Designing a nanobody against ribosomal protein uS8c

How can a nanobody grip a surface where greasy side chains lie among charged and polar ones? It must cover nonpolar patches without stranding a charge away from water or a partner. That is the problem posed by this largely beta-strand site on small ribosomal subunit protein uS8c from Palmophyllaceae. All structures here are computed, and the binding outcomes are drawn from those models rather than measured.

Target sequence: MITDPIADILTRIRNSIARKHPFVILPLTKYAKIFAKILLDEGYILTVDEQFNENKKILILFLKYKYENKQKVSIFTSLKRISRPGLRVYINHKNIPYVLGGMGIAIISTSQGIFSDRKARQLNLGGELLCTIW

Starting nanobody: QVQLVESGGGLVQPGGSLRLSCAASGFTISDAPMGWYRQAPGKQRELVARFISGYPSFYADSVKGRFTISGDNAKNTVYLQMNSLKPEDTAVYYCNARVVLERGFSEPYDYWGQGTQVTVSS

The two are predicted to dock like this:
């Protein structure tokens, strides 16, 4: 049972990063597509492939890494679920956080859709603070 | 250099079995989504089965229950066990891998083998 689809997405990414795996597989859902698009646009992942057929729909997110001192390390440092079922966190557009001074991102569910903190500020939209990534 | 070499094709009677092999070099099979595709004369190439290490395998409806895809990390090889073969399974079978060569700095690229012929006829 998936009671928090956003937390599930973050957990799958963290598990793949722990293995230093080249990709992570997500179910092809509205949330996963939007998350993948935001991550791609913000430079956290290489690309997204969709596998669509009658029986199974998945997304394959190809993860991005960098080398530091001959070690393969993830671009991701933190993937934190903020608003959760049972303890929702809402912010107005004036209080949208700057994650790591603007080096990271926040993902916000607004009346007009799910956006990064940058896009939400541009549109003057607040909403539910879903997660932070840096 | 990435290379995929298929083998195991041949002529078989209906109801028979074949095991296709795809030997990979230039990358590790656990690091790339892999698959078997087939192309019959006059038809488009279609996905038959997909192997992604650590994830349940995918099968096309036309082969589900008859075909099994698996991987052997020690031999860096992906297999397609084809049972209860039908004339409709006659095609050239191709191995595919979607590989990231620059270890997280380059887009994945699709590599293909040369294909192996499977013919099911009496």

Numbering runs sequentially along each chain, not by an antibody scheme. Mutations are always in the binder, and each trial is built on and compared with the best design so far.

Does Phe58Tyr/Arg103Ser affect predicted binding, given that Phe58 in CDR2 rests against target Asn53 and Arg103 in CDR3 grazes target Tyr65, Tyr67 and Lys72? It seems to: binding improves, and both mutations are kept. Tyr58 brushes target Phe52, while Ser103 meets target Pro22 and hydrogen-bonds to Lys72. Removing a positive charge near that lysine may help, though either mutation could be responsible.

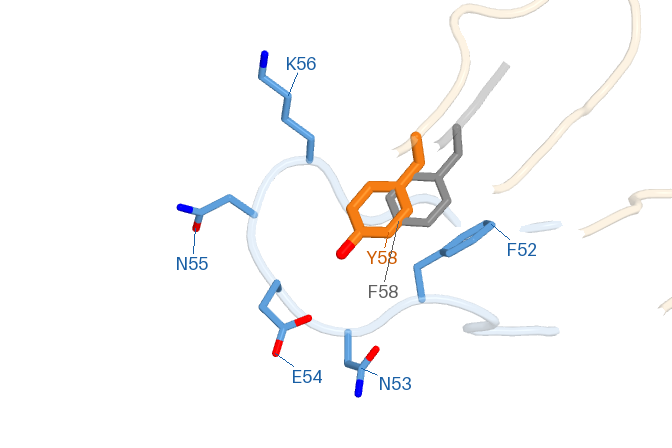
Phe58Tyr near target Phe52 and Asn53, with the old side chain gray, the new one orange and target residues blue. Throughout, dashed lines are the polar contacts of just the one model drawn; the description keeps to bonds found in a majority of the models.

Asp31 in CDR1 touches target Pro22, and Arg50 in CDR2 has no steady partner. Would Asp31Tyr/Arg50Trp make the modelled binding worse or better? Worse. Tyr31 adds target His21, and Trp50 reaches target Gln51, Ile58 and Ile60, so the added contacts do not explain the decline.

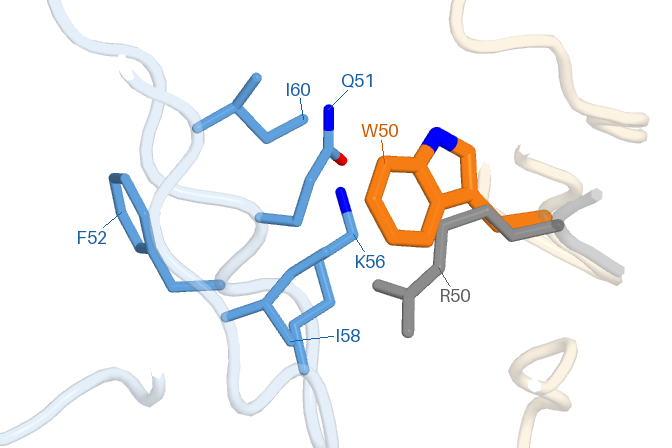
Arg50Trp near target Gln51, Ile58 and Ile60.

Would you expect Tyr58Phe/Asn96Phe/Gly104Thr to loosen the hold? Tyr58 skims target Phe52; in CDR3, Asn96 makes no lasting contact and Gly104 shares a backbone hydrogen bond with target Tyr65. Yes, it is predicted to loosen. Phe58 returns to target Asn53, while Phe96 and Thr104 find no steady partner. Binder Glu102 gains a salt bridge to target Lys72, but perhaps too little to offset the hydrogen bonds lost at positions 103 and 104.

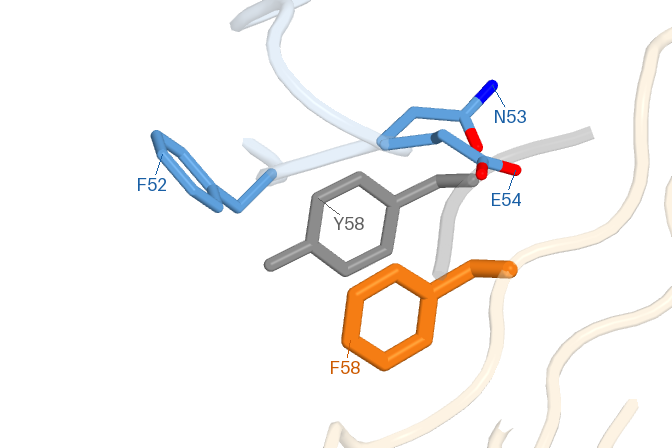
Tyr58Phe near target Phe52 and Asn53.

Asp31 touches target Pro22, and Phe105 in CDR3 lies across target Tyr65, Lys66 and Tyr67. Is Asp31Tyr/Phe105Ile enhancing, neutral or detrimental to computed affinity? Detrimental. Tyr31 again adds target His21, but Ile105 retains only Tyr67. Isoleucine, branched close to the backbone, may fit this patch poorly, although Tyr31 has now featured in both this decline and an earlier one.

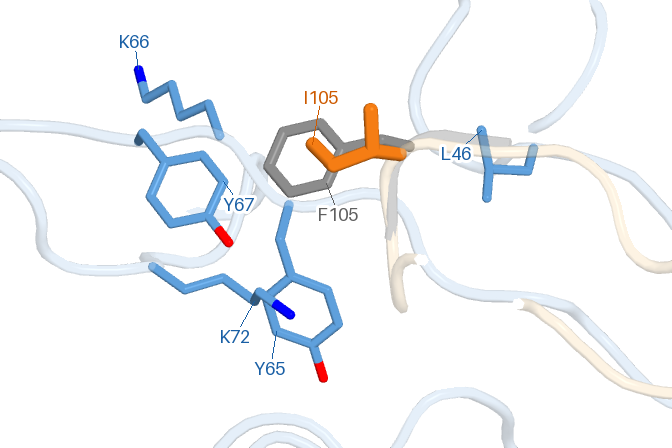
Phe105Ile near target Tyr65, Lys66 and Tyr67.

Does Ser103Thr/Pro108Val alter predicted binding, when Ser103 contacts target Pro22 and Lys72, and Pro108 in CDR3 sits on target Thr47 and Phe62? Apparently so: binding weakens. Val108 adds target Leu46, but the binder shifts, Thr103 loses its partners and binder Gly104 and Phe105 leave target Tyr65. Proline's rigid ring may have been bracing the loop.

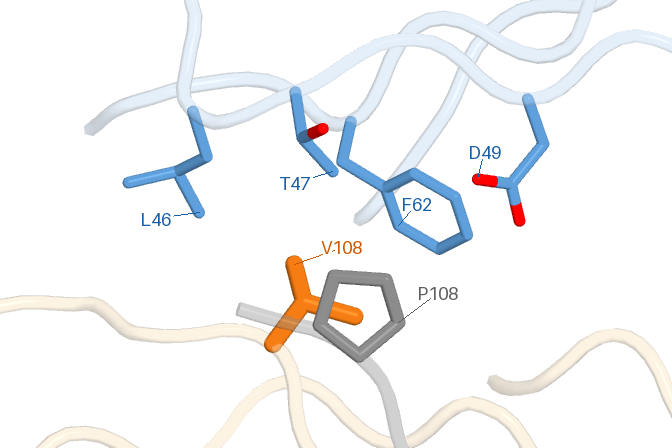
Pro108Val near target Leu46, Thr47 and Phe62.

In CDR3, Arg98 forms a salt bridge with target Asp49, Gly104 bonds to target Tyr65's backbone and Ser106 grazes target Leu46. Would Arg98Gly/Gly104Tyr/Ser106Asn make binding worse or better? Far worse, by prediction. No reliable bound arrangement emerges. Glycine cannot pair with the aspartate, a plausible cause, though the other mutations may contribute.

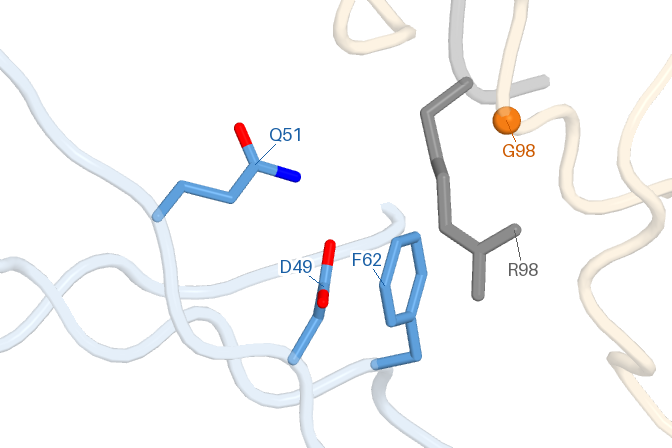
Arg98Gly near target Asp49 and Phe62.

Should Arg98Ile/Ser103Arg/Phe105Tyr loosen the grip? The old residues engage target Asp49, Pro22 and Lys72, and Tyr65 through Tyr67, respectively. Yes, the predicted grip loosens greatly. The binder's placement becomes uncertain, possibly because isoleucine offers Asp49 no charge and Arg103 restores a positive group near Lys72.

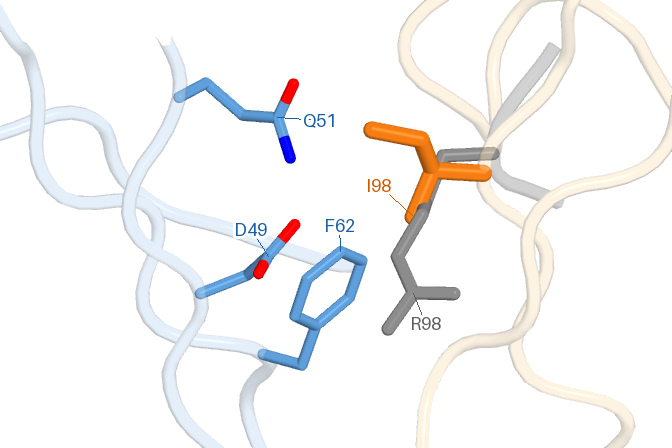
Arg98Ile near target Asp49 and Phe62.

With Ser103 bonded to target Lys72 and Phe105 covering target Tyr65 through Tyr67, how would you classify Ser103Gly/Phe105Tyr? Detrimental to modelled affinity. Gly103 only skims target Tyr67, and Tyr105 only skims target Leu46 and Tyr65. Glycine removes a bonding hydroxyl, while tyrosine adds one that may be awkward to accommodate.

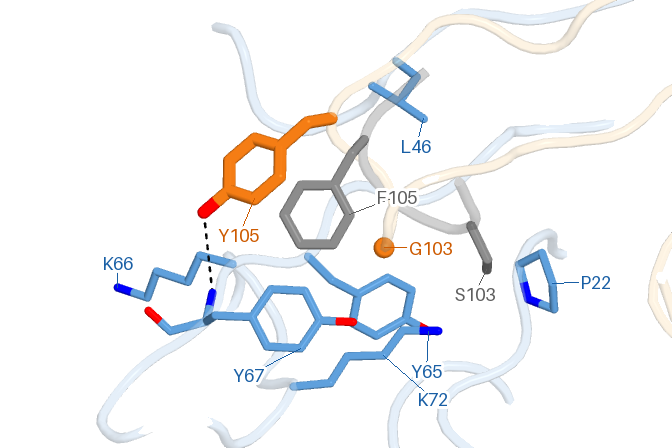
Ser103Gly/Phe105Tyr near target Tyr65, Tyr67 and Lys72.

Ser103 contacts target Pro22 and Lys72, and Ser106 brushes target Leu46. Does Ser103Glu/Ser106Gly affect predicted binding? It seems to: binding weakens. Gly106 still brushes Leu46, and Glu103 only grazes target Tyr65 and Lys72. An opposite charge nearby need not form a salt bridge, and the longer side chain may fit less well.

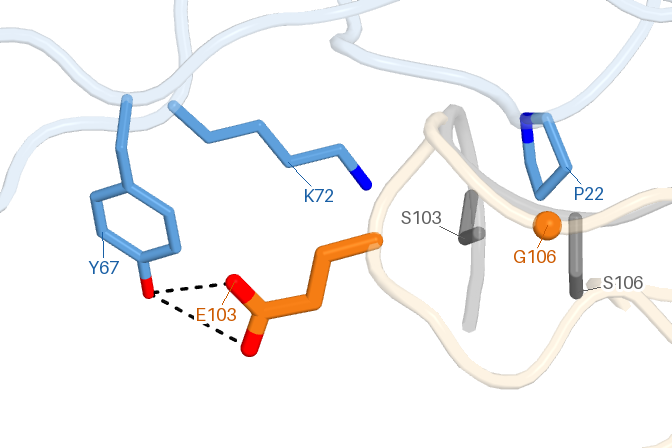
Ser103Glu/Ser106Gly with target Pro22, Tyr67 and Lys72.

Would Pro33Ile/Glu107Gly make computed binding worse or better, given that Pro33 in CDR1 nestles against target Phe23, Ile60 and Phe62, and Glu107 in CDR3 skims target Leu46? Better, and both mutations carry forward. Each keeps its partners. Binder Arg50 gains a hydrogen bond to target Phe52's backbone and binder Val100 reaches target Pro22 and Leu46, although Ser103 loses its bond to target Lys72. Isoleucine may fill the greasy patch more fully, or glycine may let CDR3 settle.

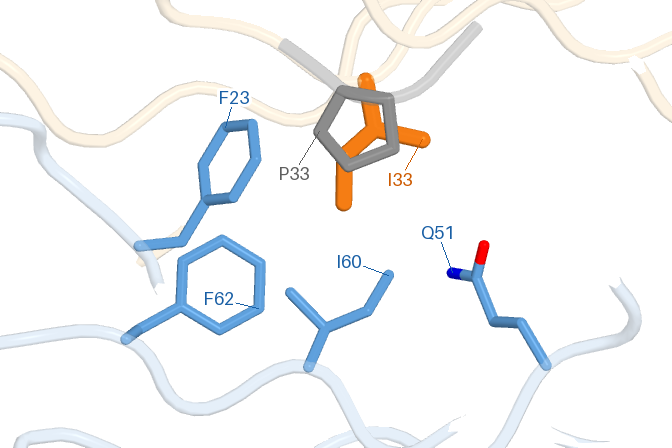
Pro33Ile near target Phe23, Ile60 and Phe62.

Asp31 touches target Pro22, Arg50 hydrogen-bonds to target Gln51 and Phe52, and Arg98 pairs with target Asp49. Would you expect Asp31Gly/Arg50Pro/Arg98Asn to loosen the hold? Yes, the prediction is a severe loosening. No dependable complex is modelled. Both arginines' polar links are removed, and proline may also distort the binder's strand.

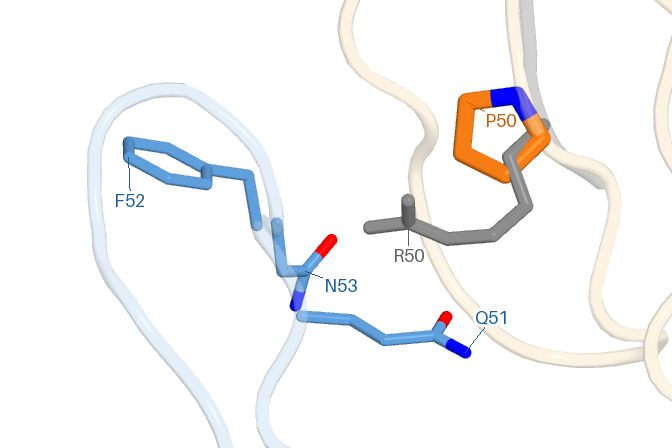
Arg50Pro, laid onto the earlier design's pose, near target Gln51 and Phe52.

Is Ile33Leu/Phe105Leu enhancing, neutral or detrimental, when Ile33 meets target Phe23, Ile60 and Phe62, and Phe105 now meets target Tyr65 and Lys66? Detrimental to predicted affinity. Leu33 keeps the same partners and Leu105 adds target Tyr67 and Lys72, but binder Arg50 loses its bond to target Phe52. Leucine's different branching at position 33 might subtly reseat the binder.

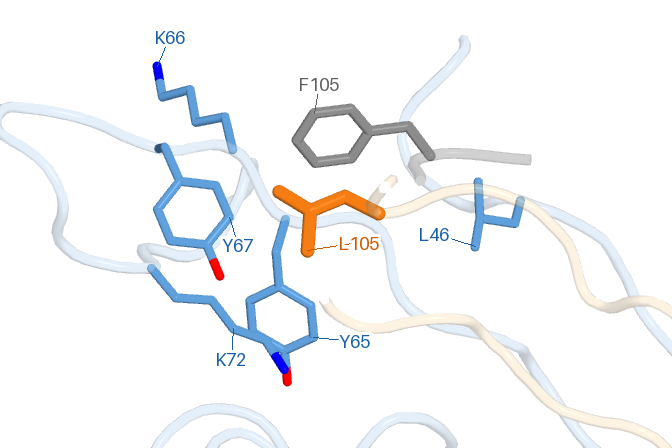
Phe105Leu near target Tyr65, Lys66, Tyr67 and Lys72.

Ser57 in CDR2 grazes target Asn53 and Glu54, Gly104 now lacks a steady partner, and Phe105 rests on target Tyr65 and Lys66. Does Ser57Asn/Gly104Asp/Phe105Leu change modelled binding? It appears to: binding improves, and all three are kept. Asn57 still only grazes its neighbors and Asp104 stays unpaired, while Leu105 again adds target Tyr67 and Lys72, and binder Arg98 meets target Phe62. Leu105 featured in the previous decline too, so either Leu33 was costly there or the other mutations help here, perhaps through Asp104's attraction to nearby target lysines.

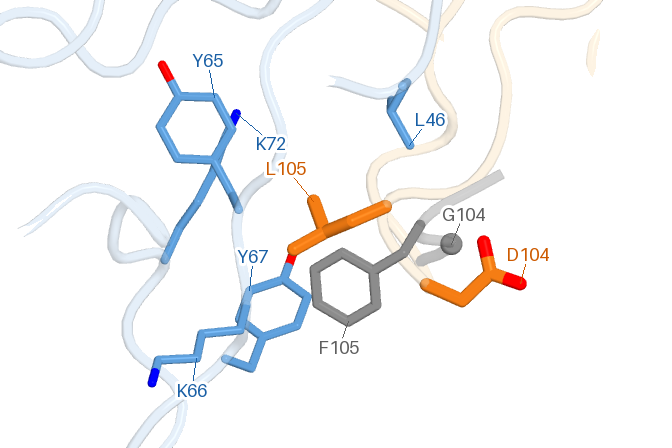
Gly104Asp/Phe105Leu near target Tyr65, Lys66, Tyr67 and Lys72.

Neither Ser53 in CDR2 nor Asp110 in CDR3 touches the target consistently. Would Ser53Asp/Asp110Asn make binding worse or better? Neither: the prediction is about the same, and the pair is not adopted. The new residues also lack steady contacts, which probably explains the indifference.

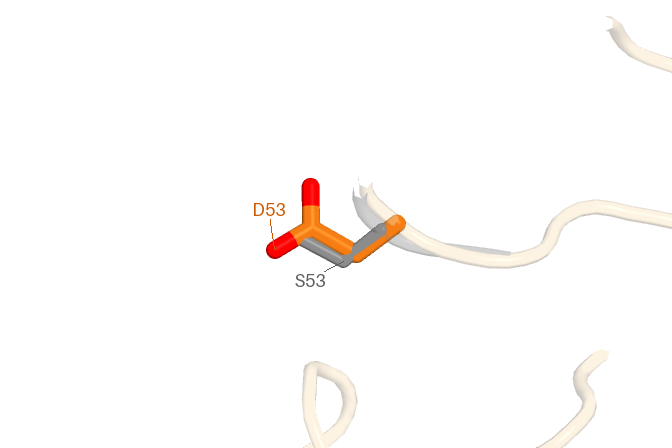
Ser53Asp, with no target residue close enough to be drawn.

Should Pro56Thr/Arg98Ile/Ser103Gly loosen the hold? Pro56 in CDR2 leans on target Glu54, Arg98 engages target Asp49 and Phe62, and Ser103 skims target Tyr67. Yes, the computed hold is much looser. The binder finds no convincing position, and the missing salt bridge is again a suspect.

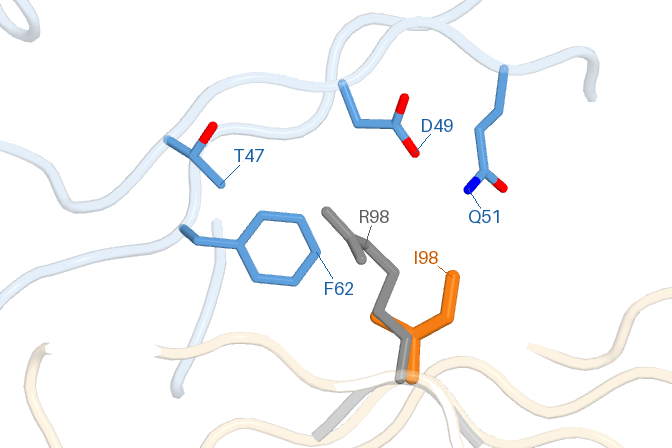
Arg98Ile near target Asp49 and Phe62.

Tyr55 in CDR2 lies against target Ile25, and Arg98 against target Asp49 and Phe62. How would you classify Tyr55Trp/Arg98Val? Strongly detrimental to predicted affinity. Trp55 keeps Ile25 and Val98 keeps Phe62, but the salt bridge disappears, as do binder Ser30's bond to target His21 and binder Val100's contact with target Leu46. Nonpolar contact alone seems insufficient at position 98.

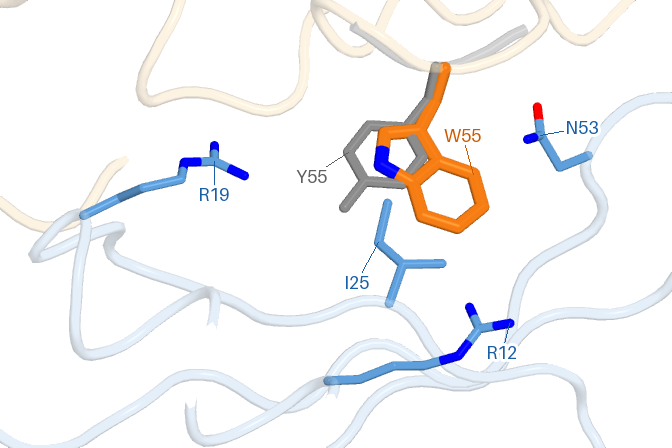
Tyr55Trp near target Arg19 and Ile25.

Does Ala32Tyr/Arg98Asn affect predicted binding, when Ala32 in CDR1 brushes target Phe23 and Arg98 engages target Asp49 and Phe62? It seems to: binding weakens drastically. No trustworthy arrangement remains. Asparagine is polar but short and uncharged, so probably cannot replace arginine, and Tyr32 may add crowding.

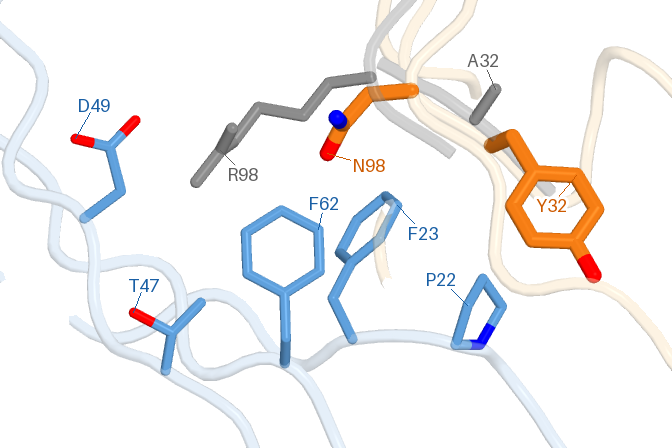
Ala32Tyr/Arg98Asn near target Phe23, Asp49 and Phe62.

Ile52 in CDR2 sits on target Phe23 and Ile25, and Arg98 contacts target Asp49 and Phe62. Would Ile52Val/Arg98Lys make modelled binding worse or better? Worse, though less so than with the uncharged replacements for Arg98. Val52 keeps both partners, and Lys98 touches Phe62 but forms no salt bridge. Lysine may lack the reach and bonding geometry of arginine's guanidinium group.

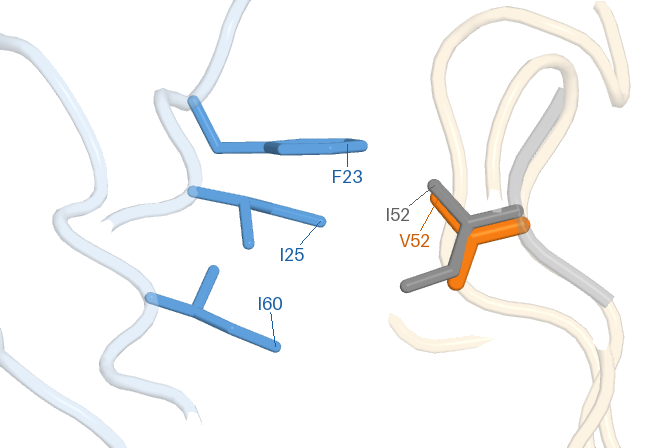
Ile52Val near target Phe23, Ile25 and Ile60.

The best design overall carries Pro33Ile/Ser57Asn/Phe58Tyr/Arg103Ser/Gly104Asp/Phe105Leu/Glu107Gly. It is predicted to bind far better than the starting nanobody, with a confidently modelled interface.

Final sequence: QVQLVESGGGLVQPGGSLRLSCAASGFTISDAIMGWYRQAPGKQRELVARFISGYPNYYADSVKGRFTISGDNAKNTVYLQMNSLKPEDTAVYYCNARVVLESDLSGPYDYWGQGTQVTVSS

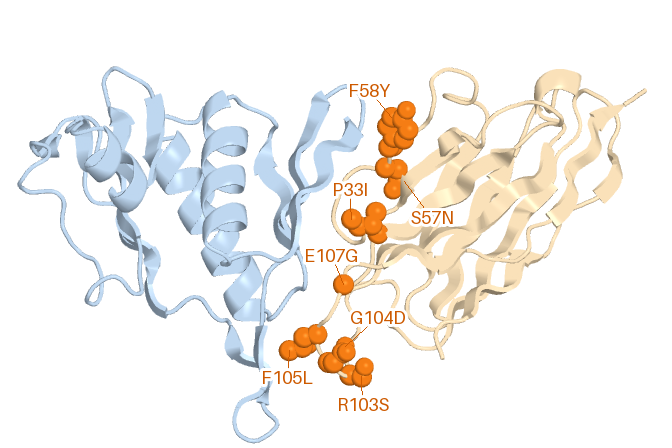
The final complex, with the target pale blue, the binder pale orange and side chains that differ from the start as orange spheres.

What does this target want from a binder? The predictions favor, most consistently, arginine at binder position 98, pairing with target Asp49 beside Phe62. Every variant replacing it fares worse, although none changes it alone. They also favor a nonpolar core, with binder Ile33, Ile52, Tyr55, Val100 and Pro108 covering target Phe23, Ile25, Leu46, Ile60 and Phe62.

At the edges, the favored design places binder Leu105 across target Tyr65 through Tyr67 and Lys72, and keeps a small serine at binder position 103. Its polar links run from binder Arg50 to target Phe52's backbone, binder Ser30 to target His21, and binder Glu102 to target Tyr67 and Lys72.

The predictions argue against giving up Arg98, even for lysine, and more tentatively against tyrosine at binder position 31, isoleucine or tyrosine at 105, and replacing Pro108. They also caution against adding bulk merely to touch more of the target.